Biochemist: Which surface does this minibinder cover on its target, the bacterial large ribosomal subunit protein bL17?

The target sequence is MGRKLGRSSAQRNALRRTLITQLIEKERIETTEAKAKFVRADAEKLITLAKRGLSARENEPEATATARAVHARRLIAARLNDPEVVKKLFDTIAPRYDKRAGGYTRILKLGRRLGDAAEMVLLEMVEE

The starting binder is MDRLIRLIRAAARYKRNPTPENRAAYRRALREAGLDPDEWADRIYEQVKAKSEEEIEEEIRSLQ

The predicted pose of the binder on its target:
């Protein structure tokens, strides 16, 4: 067993939620390369969900748009630790990428910390 | 030009021609990218030194 004393499934999910929440809140986090790749996919899915909810409000009848927006918000709230960050995702982040089809984040390699530590990276929201 | 792309290009320029002017430009690019030069200049420079010109251009493309 490669991780006999590693984190439980619940601990890994809590770390994931914290990192995704921080990324959306701060739009830039410094973390290990492994954690960044791990979080990136989930964060981009949440951005896509928020975009779909916003698009429904503009393009569909009110009843249908409301149902889609509520569904999107519920899925997103289940994945984030902070209601204010959910609000930011809908009010600021998703509108920023209205015209972009994906690739909302990027990774800059920063080098290893203090020698043999894991590779550190900057995980950042793409501008525009 | 994107702040991170400017940073990588400045680091590459300093690698190719390590003058005081190019060092200052590299450290300025770090600050513009929100990275403290006293903390990050040596670490990022060492990883850029280890890369070929092709690898540097691939990294720049990945930031776009």
């Amino acid at each position: 067993m490669g991780r006999k004393l590693g984190r439980s499934s619940a601990q890994r999910n809590a770390l994931r939620r914290t990192l995704i929440t921080q990324l959306i809140e701060k739009e830039r986090i410094e973390t290990t390369e492994a954690k960044a790749k791990f979080v990136r996919a989930d964060a981009e899915k949440l951005i896509t969900l928020a975009k779909r909810g916003l698009s429904a409000r503009e393009n569909e009848p009110e009843a249908t748009a409301t149902a889609r927006a509520v569904h999107a918000r519920r899925l997103i709230a289940a994945r984030l630790n902070d209601p204010e960050v959910v609000k930011k995702l809908f009010d600021t982040i998703a509108p920023r990428y209205d015209k972009r089809a994906g690739g909302y984040t990027r990774i800059l390699k920063l080098g290893r910390r203090l020698g043999d530590a894991a590779e550190m990276v900057l995980l950042e929201m793409v501008e525009e | 030009m994107d702040r991170l792309i400017r940073l990588i290009r400045a680091a590459a320029r300093y690698k190719r021609n390590p003058t005081p002017e190019n060092r200052a430009a590299y450290r300025r690019a770090l600050r513009e990218a929100g990275l403290d030069p006293d903390e990050w200049a040596d670490r990022i420079y060492e990883q850029v030194k280890a890369k070929s010109e092709e690898e540097i251009e691939e990294e720049i493309r990945s930031l776009q």

Structural biologist: It covers a set of strands where target L108 and L110 form a hydrophobic patch, flanked by charged residues including R28, E30 and R106. All structures and outcomes here are computed, with no experiment behind them.

Biochemist: What comes of the first round's binder mutations, L to W at position 4, P to D at position 18 and W to D at position 40?

Structural biologist: They are expected to reduce affinity sharply. In the parent sequence, binder L4 rests on target R106 and L108, and binder W40 on target E30 and L110, while P18 has no stable partner. The variant has no reliable pose, so disrupted packing is only an inference.

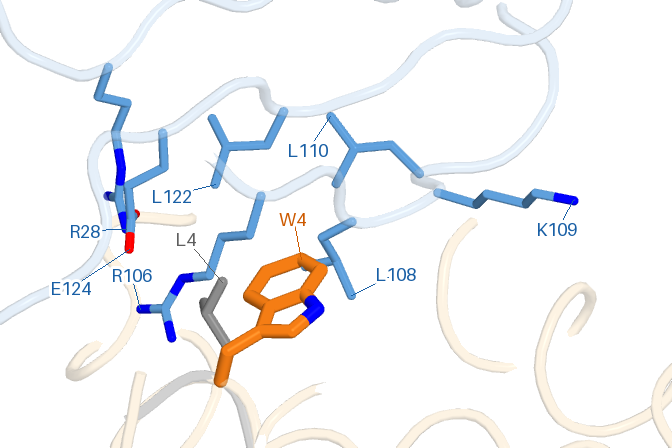
L to W at position 4, overlaid on the parent pose near target R106 and L108, with the old side chain gray, the new orange and target residues blue. In every panel, a dashed line is a polar contact in that particular model; the discussion ignores those that don't recur across predictions.

Biochemist: And R to L at position 43 with L to Y at position 63?

Structural biologist: Predicted binding is far worse. Binder R43 only grazes the target, whereas L63 lies against target R106 and L108. Tyrosine may fit poorly there, but the variant cannot be placed confidently.

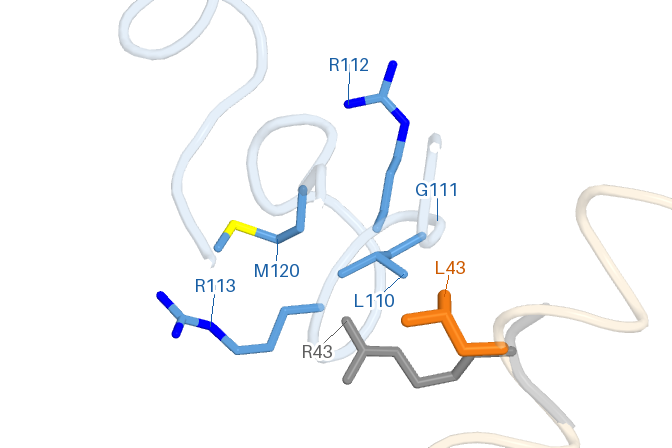
R to L at position 43, overlaid on the parent pose near target L110 and R112.

Biochemist: What about W to R at position 40, I to F at position 44 and Q to N at position 47?

Structural biologist: These are expected to enhance affinity greatly, giving a new parent sequence. Binder R40 trades tryptophan's packing for a salt bridge to target E30. The larger F44 covers target L108 as well as L110, and N47 keeps the hydrogen bond to target K109's backbone while adding contact with G111. Charge pairing and fuller hydrophobic coverage may both contribute.

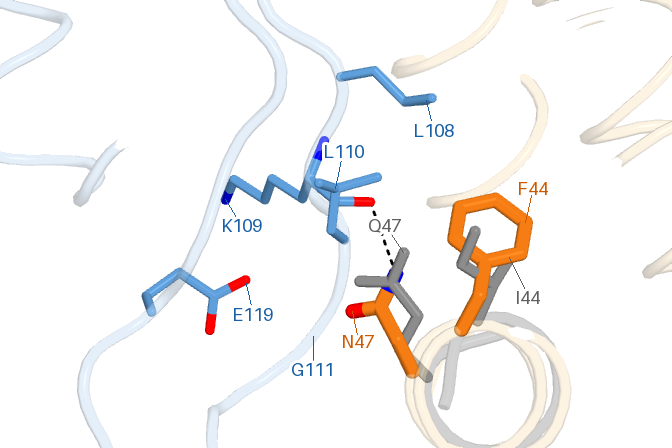
Q to N at position 47 and I to F at position 44, beside target L108 through G111.

Biochemist: Next, I to V at position 8 and R to Q at position 43?

Structural biologist: The pair is predicted to bind better and is carried forward. Binder R43 lies against target L114, whereas Q43 follows L110 through R113 and hydrogen-bonds to G111's backbone. A neutral amide plausibly suits this arginine-rich stretch. The smaller binder V8 retains little contact with target L108.

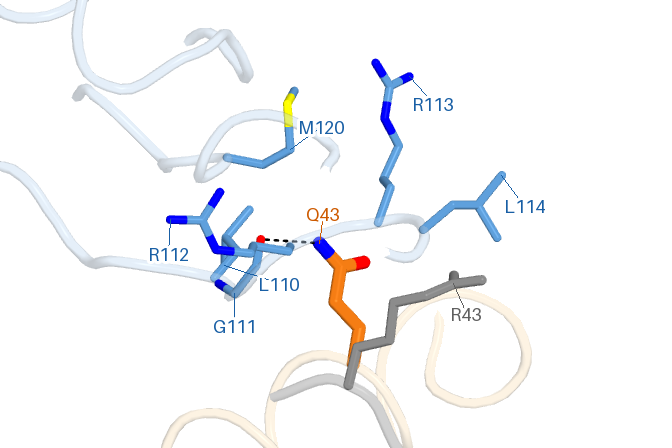
R to Q at position 43, beside target L110 through L114.

Biochemist: How about R to H at position 3, L to H at position 7 and Q to M at position 64?

Structural biologist: Expected affinity falls steeply. Binder L7 and Q64 are peripheral, so losing R3's salt bridges to target E124 and E127 is a possible cause, though no dependable pose confirms it.

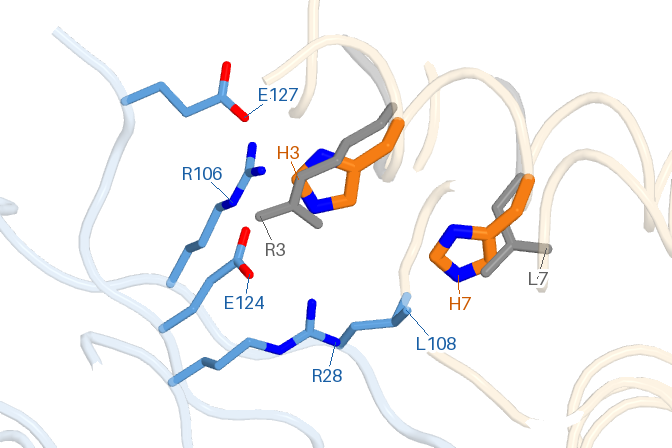
R to H at position 3 and L to H at position 7, overlaid on the parent pose near target L108, E124 and E127.

Biochemist: And R to A at position 3, L to F at position 4 and L to A at position 63?

Structural biologist: This variant is predicted to bind far worse. Binder F4 adds contact with target I107, but the short alanines give up R3's salt bridges and L63's hold on target R106 and L108.

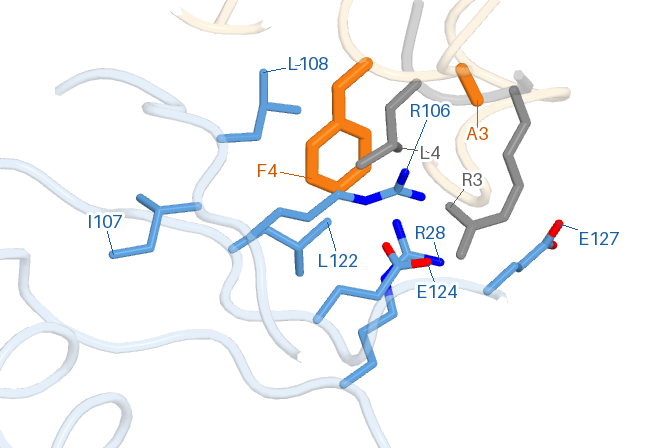
L to F at position 4 and R to A at position 3, near target R106, I107 and E124.

Biochemist: What of L to Y at position 4 with N to R at position 47?

Structural biologist: They are expected to reduce affinity greatly. Binder Y4 gains a hydrogen bond to target E124 but leaves L122, and binder R47 leaves target L110. Binder L63 also loses its contacts, which may outweigh the new bond.

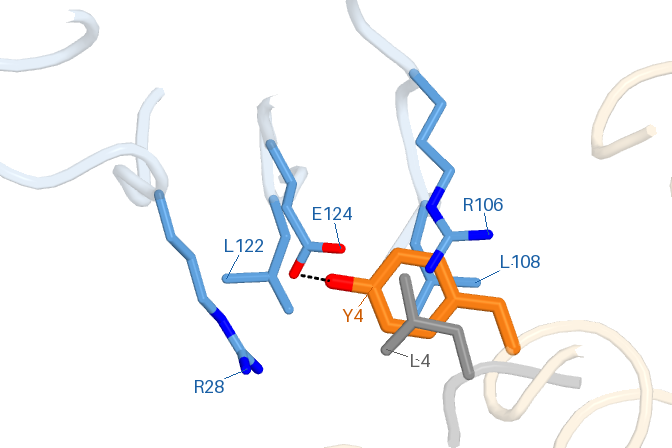
L to Y at position 4, near target L122 and E124.

Biochemist: Then L to S at position 4, Q to T at position 43 and Q to E at position 64?

Structural biologist: Modelled binding is much worse. Binder S4 hydrogen-bonds to target E124 but sacrifices leucine's packing. T43 bonds to the backbone of target L110 instead of G111 and covers less surface, while E64 has no stable partner. Polar bonds apparently cannot replace the lost packing.

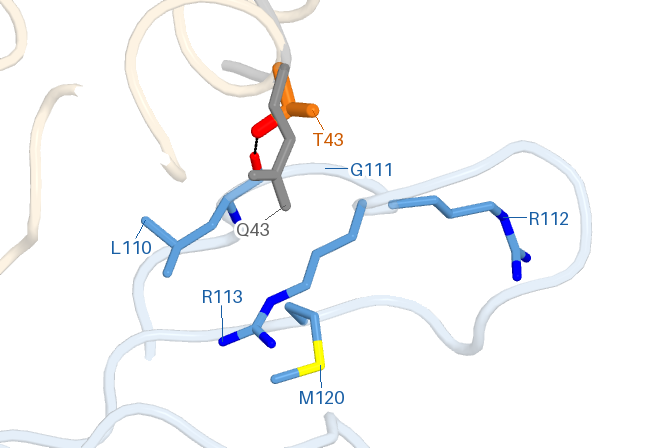
Q to T at position 43, beside target L110 through R113.

Biochemist: What follows from D to E at position 2, G to L at position 34 and L to F at position 63?

Structural biologist: A large drop in predicted affinity. Binder E2 keeps the salt bridge to target R106, and binder L34 engages target R28. However, F63 loses the backbone hydrogen bond to target R106, and binder L4 leaves target L122. These modest changes hardly explain the drop's size.

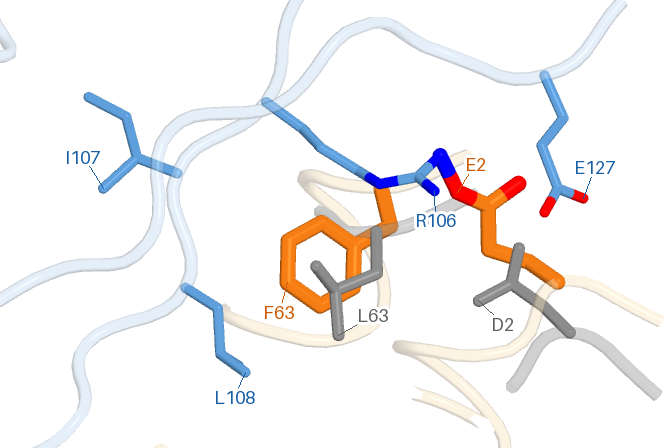
L to F at position 63 and D to E at position 2, near target R106, L108 and E127.

Biochemist: And N to E at position 47 with E to D at position 59?

Structural biologist: Predicted affinity is essentially unchanged, so the parent sequence stays. Binder E47 loses the bond to target K109 and nears the like-charged E119, while D59 and L63 leave target L108. A new hydrogen bond between the backbones of binder F44 and target L110 may compensate.

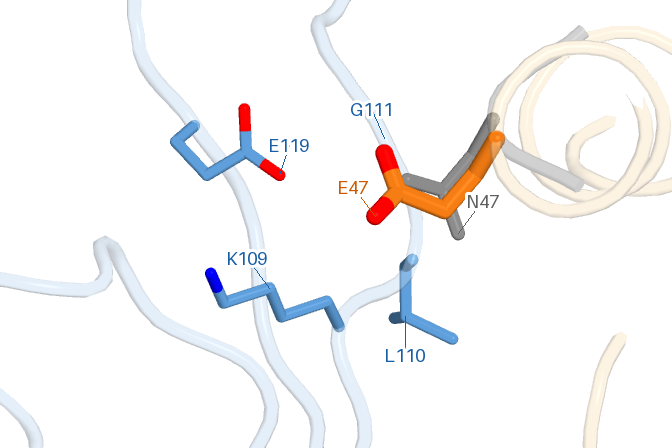
N to E at position 47, near target K109 and E119.

Biochemist: How about D to L at position 2, L to Y at position 35 and R to K at position 40?

Structural biologist: That design is predicted to bind far worse. Binder K40 still pairs with target E30, and binder Y35 meets target L110. But the pose shifts, and target R106 loses both its salt bridge to binder D2 and its packing with L4.

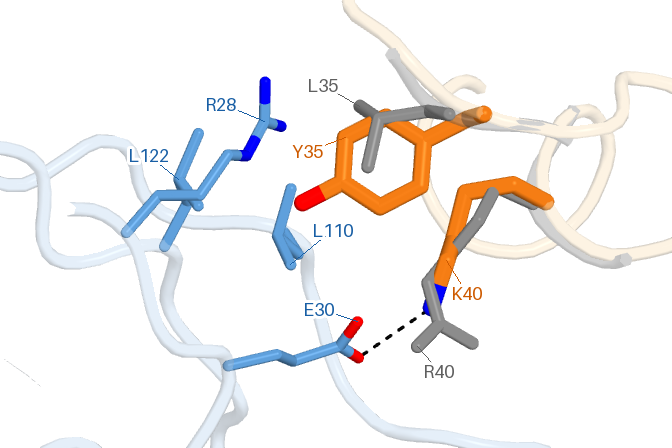
L to Y at position 35 and R to K at position 40, near target E30 and L110.

Biochemist: Next, A to I at position 33, K to M at position 51 and E to Q at position 59?

Structural biologist: They are expected to enhance affinity and join the parent sequence. Binder Q59 still touches target L108 and adds hydrogen bonds to the backbones of I107 and K109, plausibly because an amide can donate where glutamate cannot. Binder I33 keeps its backbone bond to target R28, M51 makes no lasting contact, and binder L4 leaves target L122.

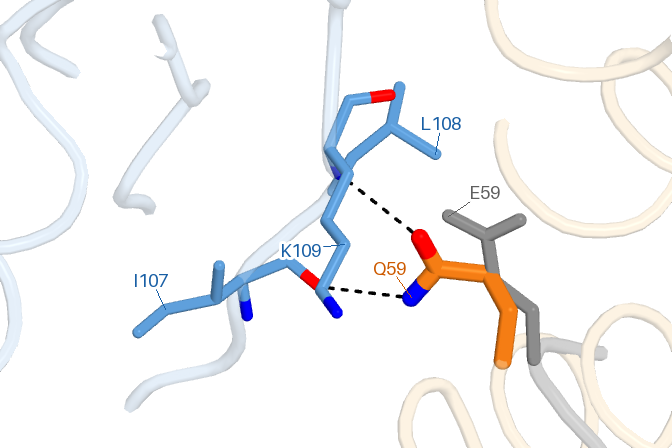
E to Q at position 59, beside target I107 through K109.

Biochemist: And R to F at position 40, Q to L at position 43 and Q to I at position 59?

Structural biologist: Predicted binding worsens greatly. Binder F40 and L43 still lie against the target, but the salt bridge to target E30 and the hydrogen bonds from both glutamines disappear. Hydrophobic contact seems a poor substitute.

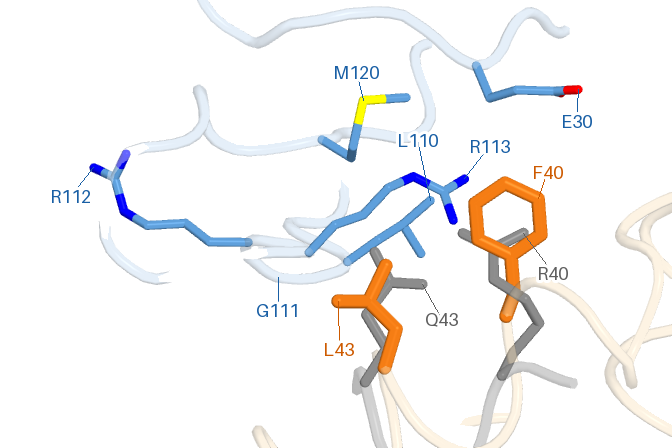
Q to L at position 43 and R to F at position 40, near target E30 and G111.

Biochemist: What about I to L at position 33, R to A at position 40 and Q to I at position 59?

Structural biologist: These are expected to reduce affinity severely. No trustworthy pose emerges, but alanine and isoleucine cannot supply binder R40's salt bridge or Q59's side-chain hydrogen bonds.

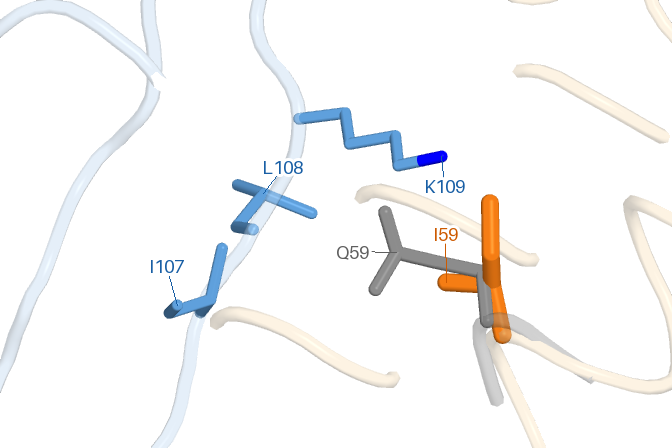
Q to I at position 59, overlaid on the parent pose beside target I107 through K109.

Biochemist: Then Q to E at position 43 with N to Y at position 47?

Structural biologist: The pair is predicted to bind worse. Binder E43 touches only target R113, despite the favorable charge, and the hydrogen bonds from both positions vanish. Binder F44 also leaves target L108.

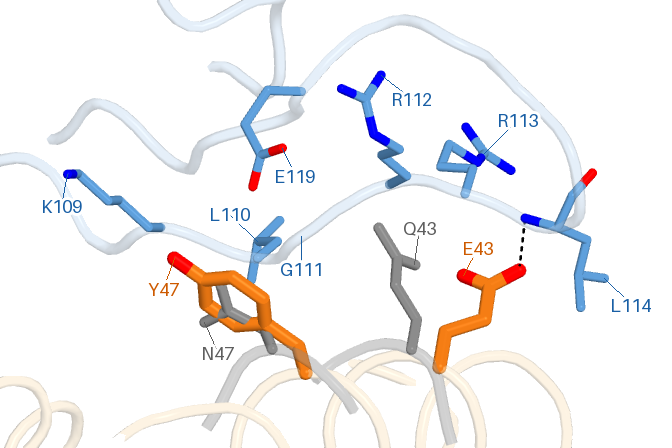
N to Y at position 47 and Q to E at position 43, beside target K109 through R113.

Biochemist: And L to F at position 4, Q to I at position 59 and L to A at position 63?

Structural biologist: Expected affinity is far lower. All three original binder residues touch target L108, so coverage there may suffer, although the pose is too uncertain to tell.

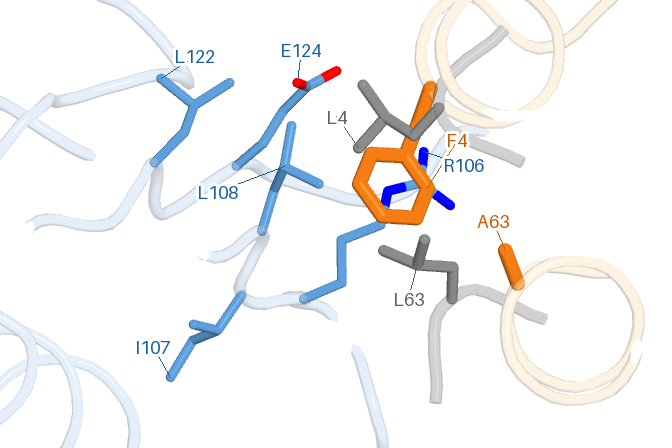
L to F at position 4 and L to A at position 63, near target R106 and L108.

Biochemist: What of Q to R at position 43 with F to I at position 44?

Structural biologist: Restoring these starting residues is expected to reduce affinity. Binder R43 loses the bond to target G111, I44 no longer reaches target L108, and neighboring N47 loses its bond to target K109.

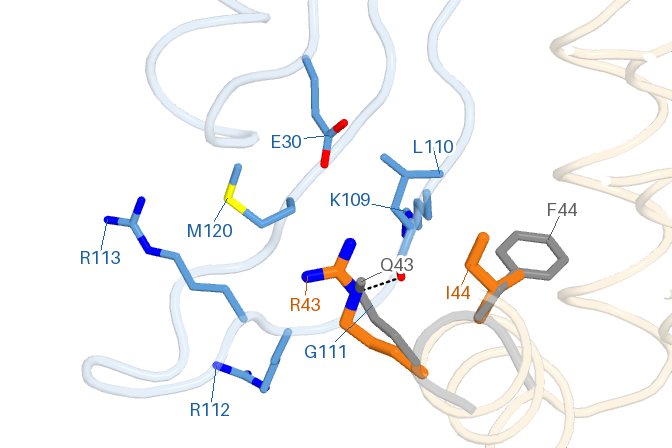
Q to R at position 43 and F to I at position 44, beside target K109 through R113.

Biochemist: How about L to K at position 7 with S to P at position 62?

Structural biologist: Computed binding is far worse. Both original binder residues only brush the target and no reliable pose results, so contacts explain little. Proline may disturb the helix carrying binder Q59 and L63.

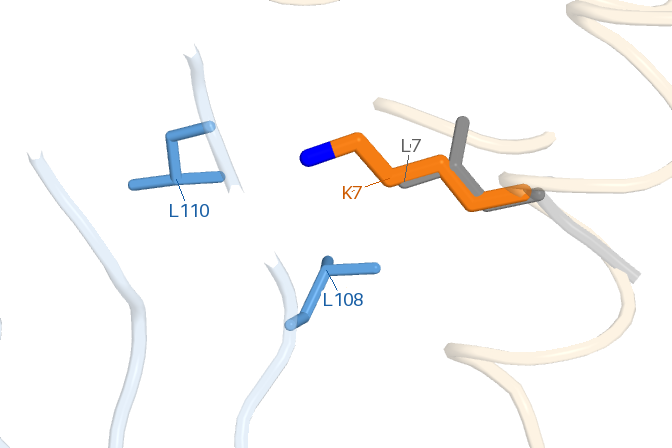
L to K at position 7, overlaid on the parent pose near target L108 and L110.

Biochemist: And F to H at position 44, N to Q at position 47 and L to V at position 63?

Structural biologist: This variant is predicted to bind worse. Binder H44 and Q43 gain hydrogen bonds to target L110's backbone, and Q47 keeps the bond to target K109. Yet H44 and V63 both lose target L108, suggesting that covering it matters.

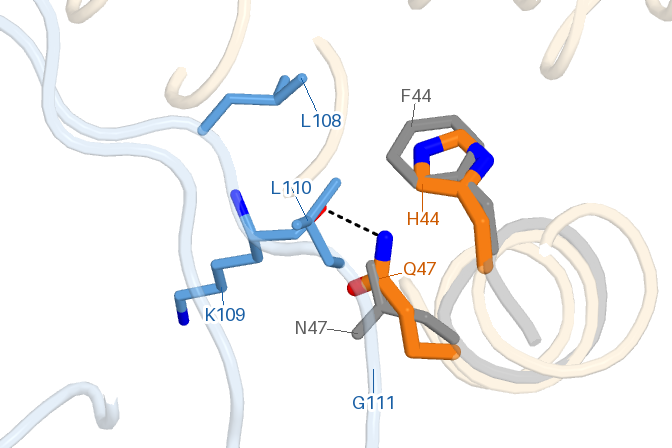
N to Q at position 47 and F to H at position 44, beside target L108 through G111.

Biochemist: Which design comes out best overall?

Structural biologist: The parent sequence from round twelve, which also carries the mutations of rounds three and four. It has a confidently modelled interface and is predicted to bind far better than the start.

Its sequence is MDRLIRLVRAAARYKRNPTPENRAAYRRALREIGLDPDERADQFYENVKAMSEEEIEEQIRSLQ

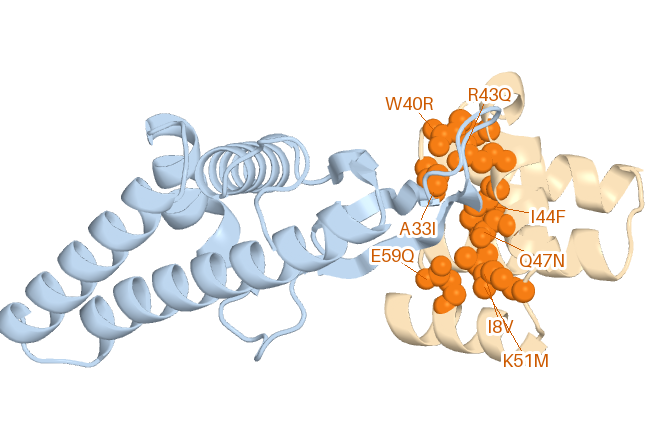
The whole final complex, with the target pale blue, the binder pale orange and side chains that differ from the start as orange spheres.

Biochemist: So what does this target want from a binder?

Structural biologist: No mutation appears alone, so individual roles are inferred. The predictions favor hydrophobic cover over target L108 and L110, from binder L4, F44 and L63. They favor amides at binder positions 43, 47 and 59, bonding to the target's exposed backbone. Around these they favor complementary charges: binder R40 for target E30, binder D2 for target R106, and binder R3 for target E124 and E127. They disfavor making those polar residues hydrophobic, resizing the two leucines, or putting proline into the binder's last helix.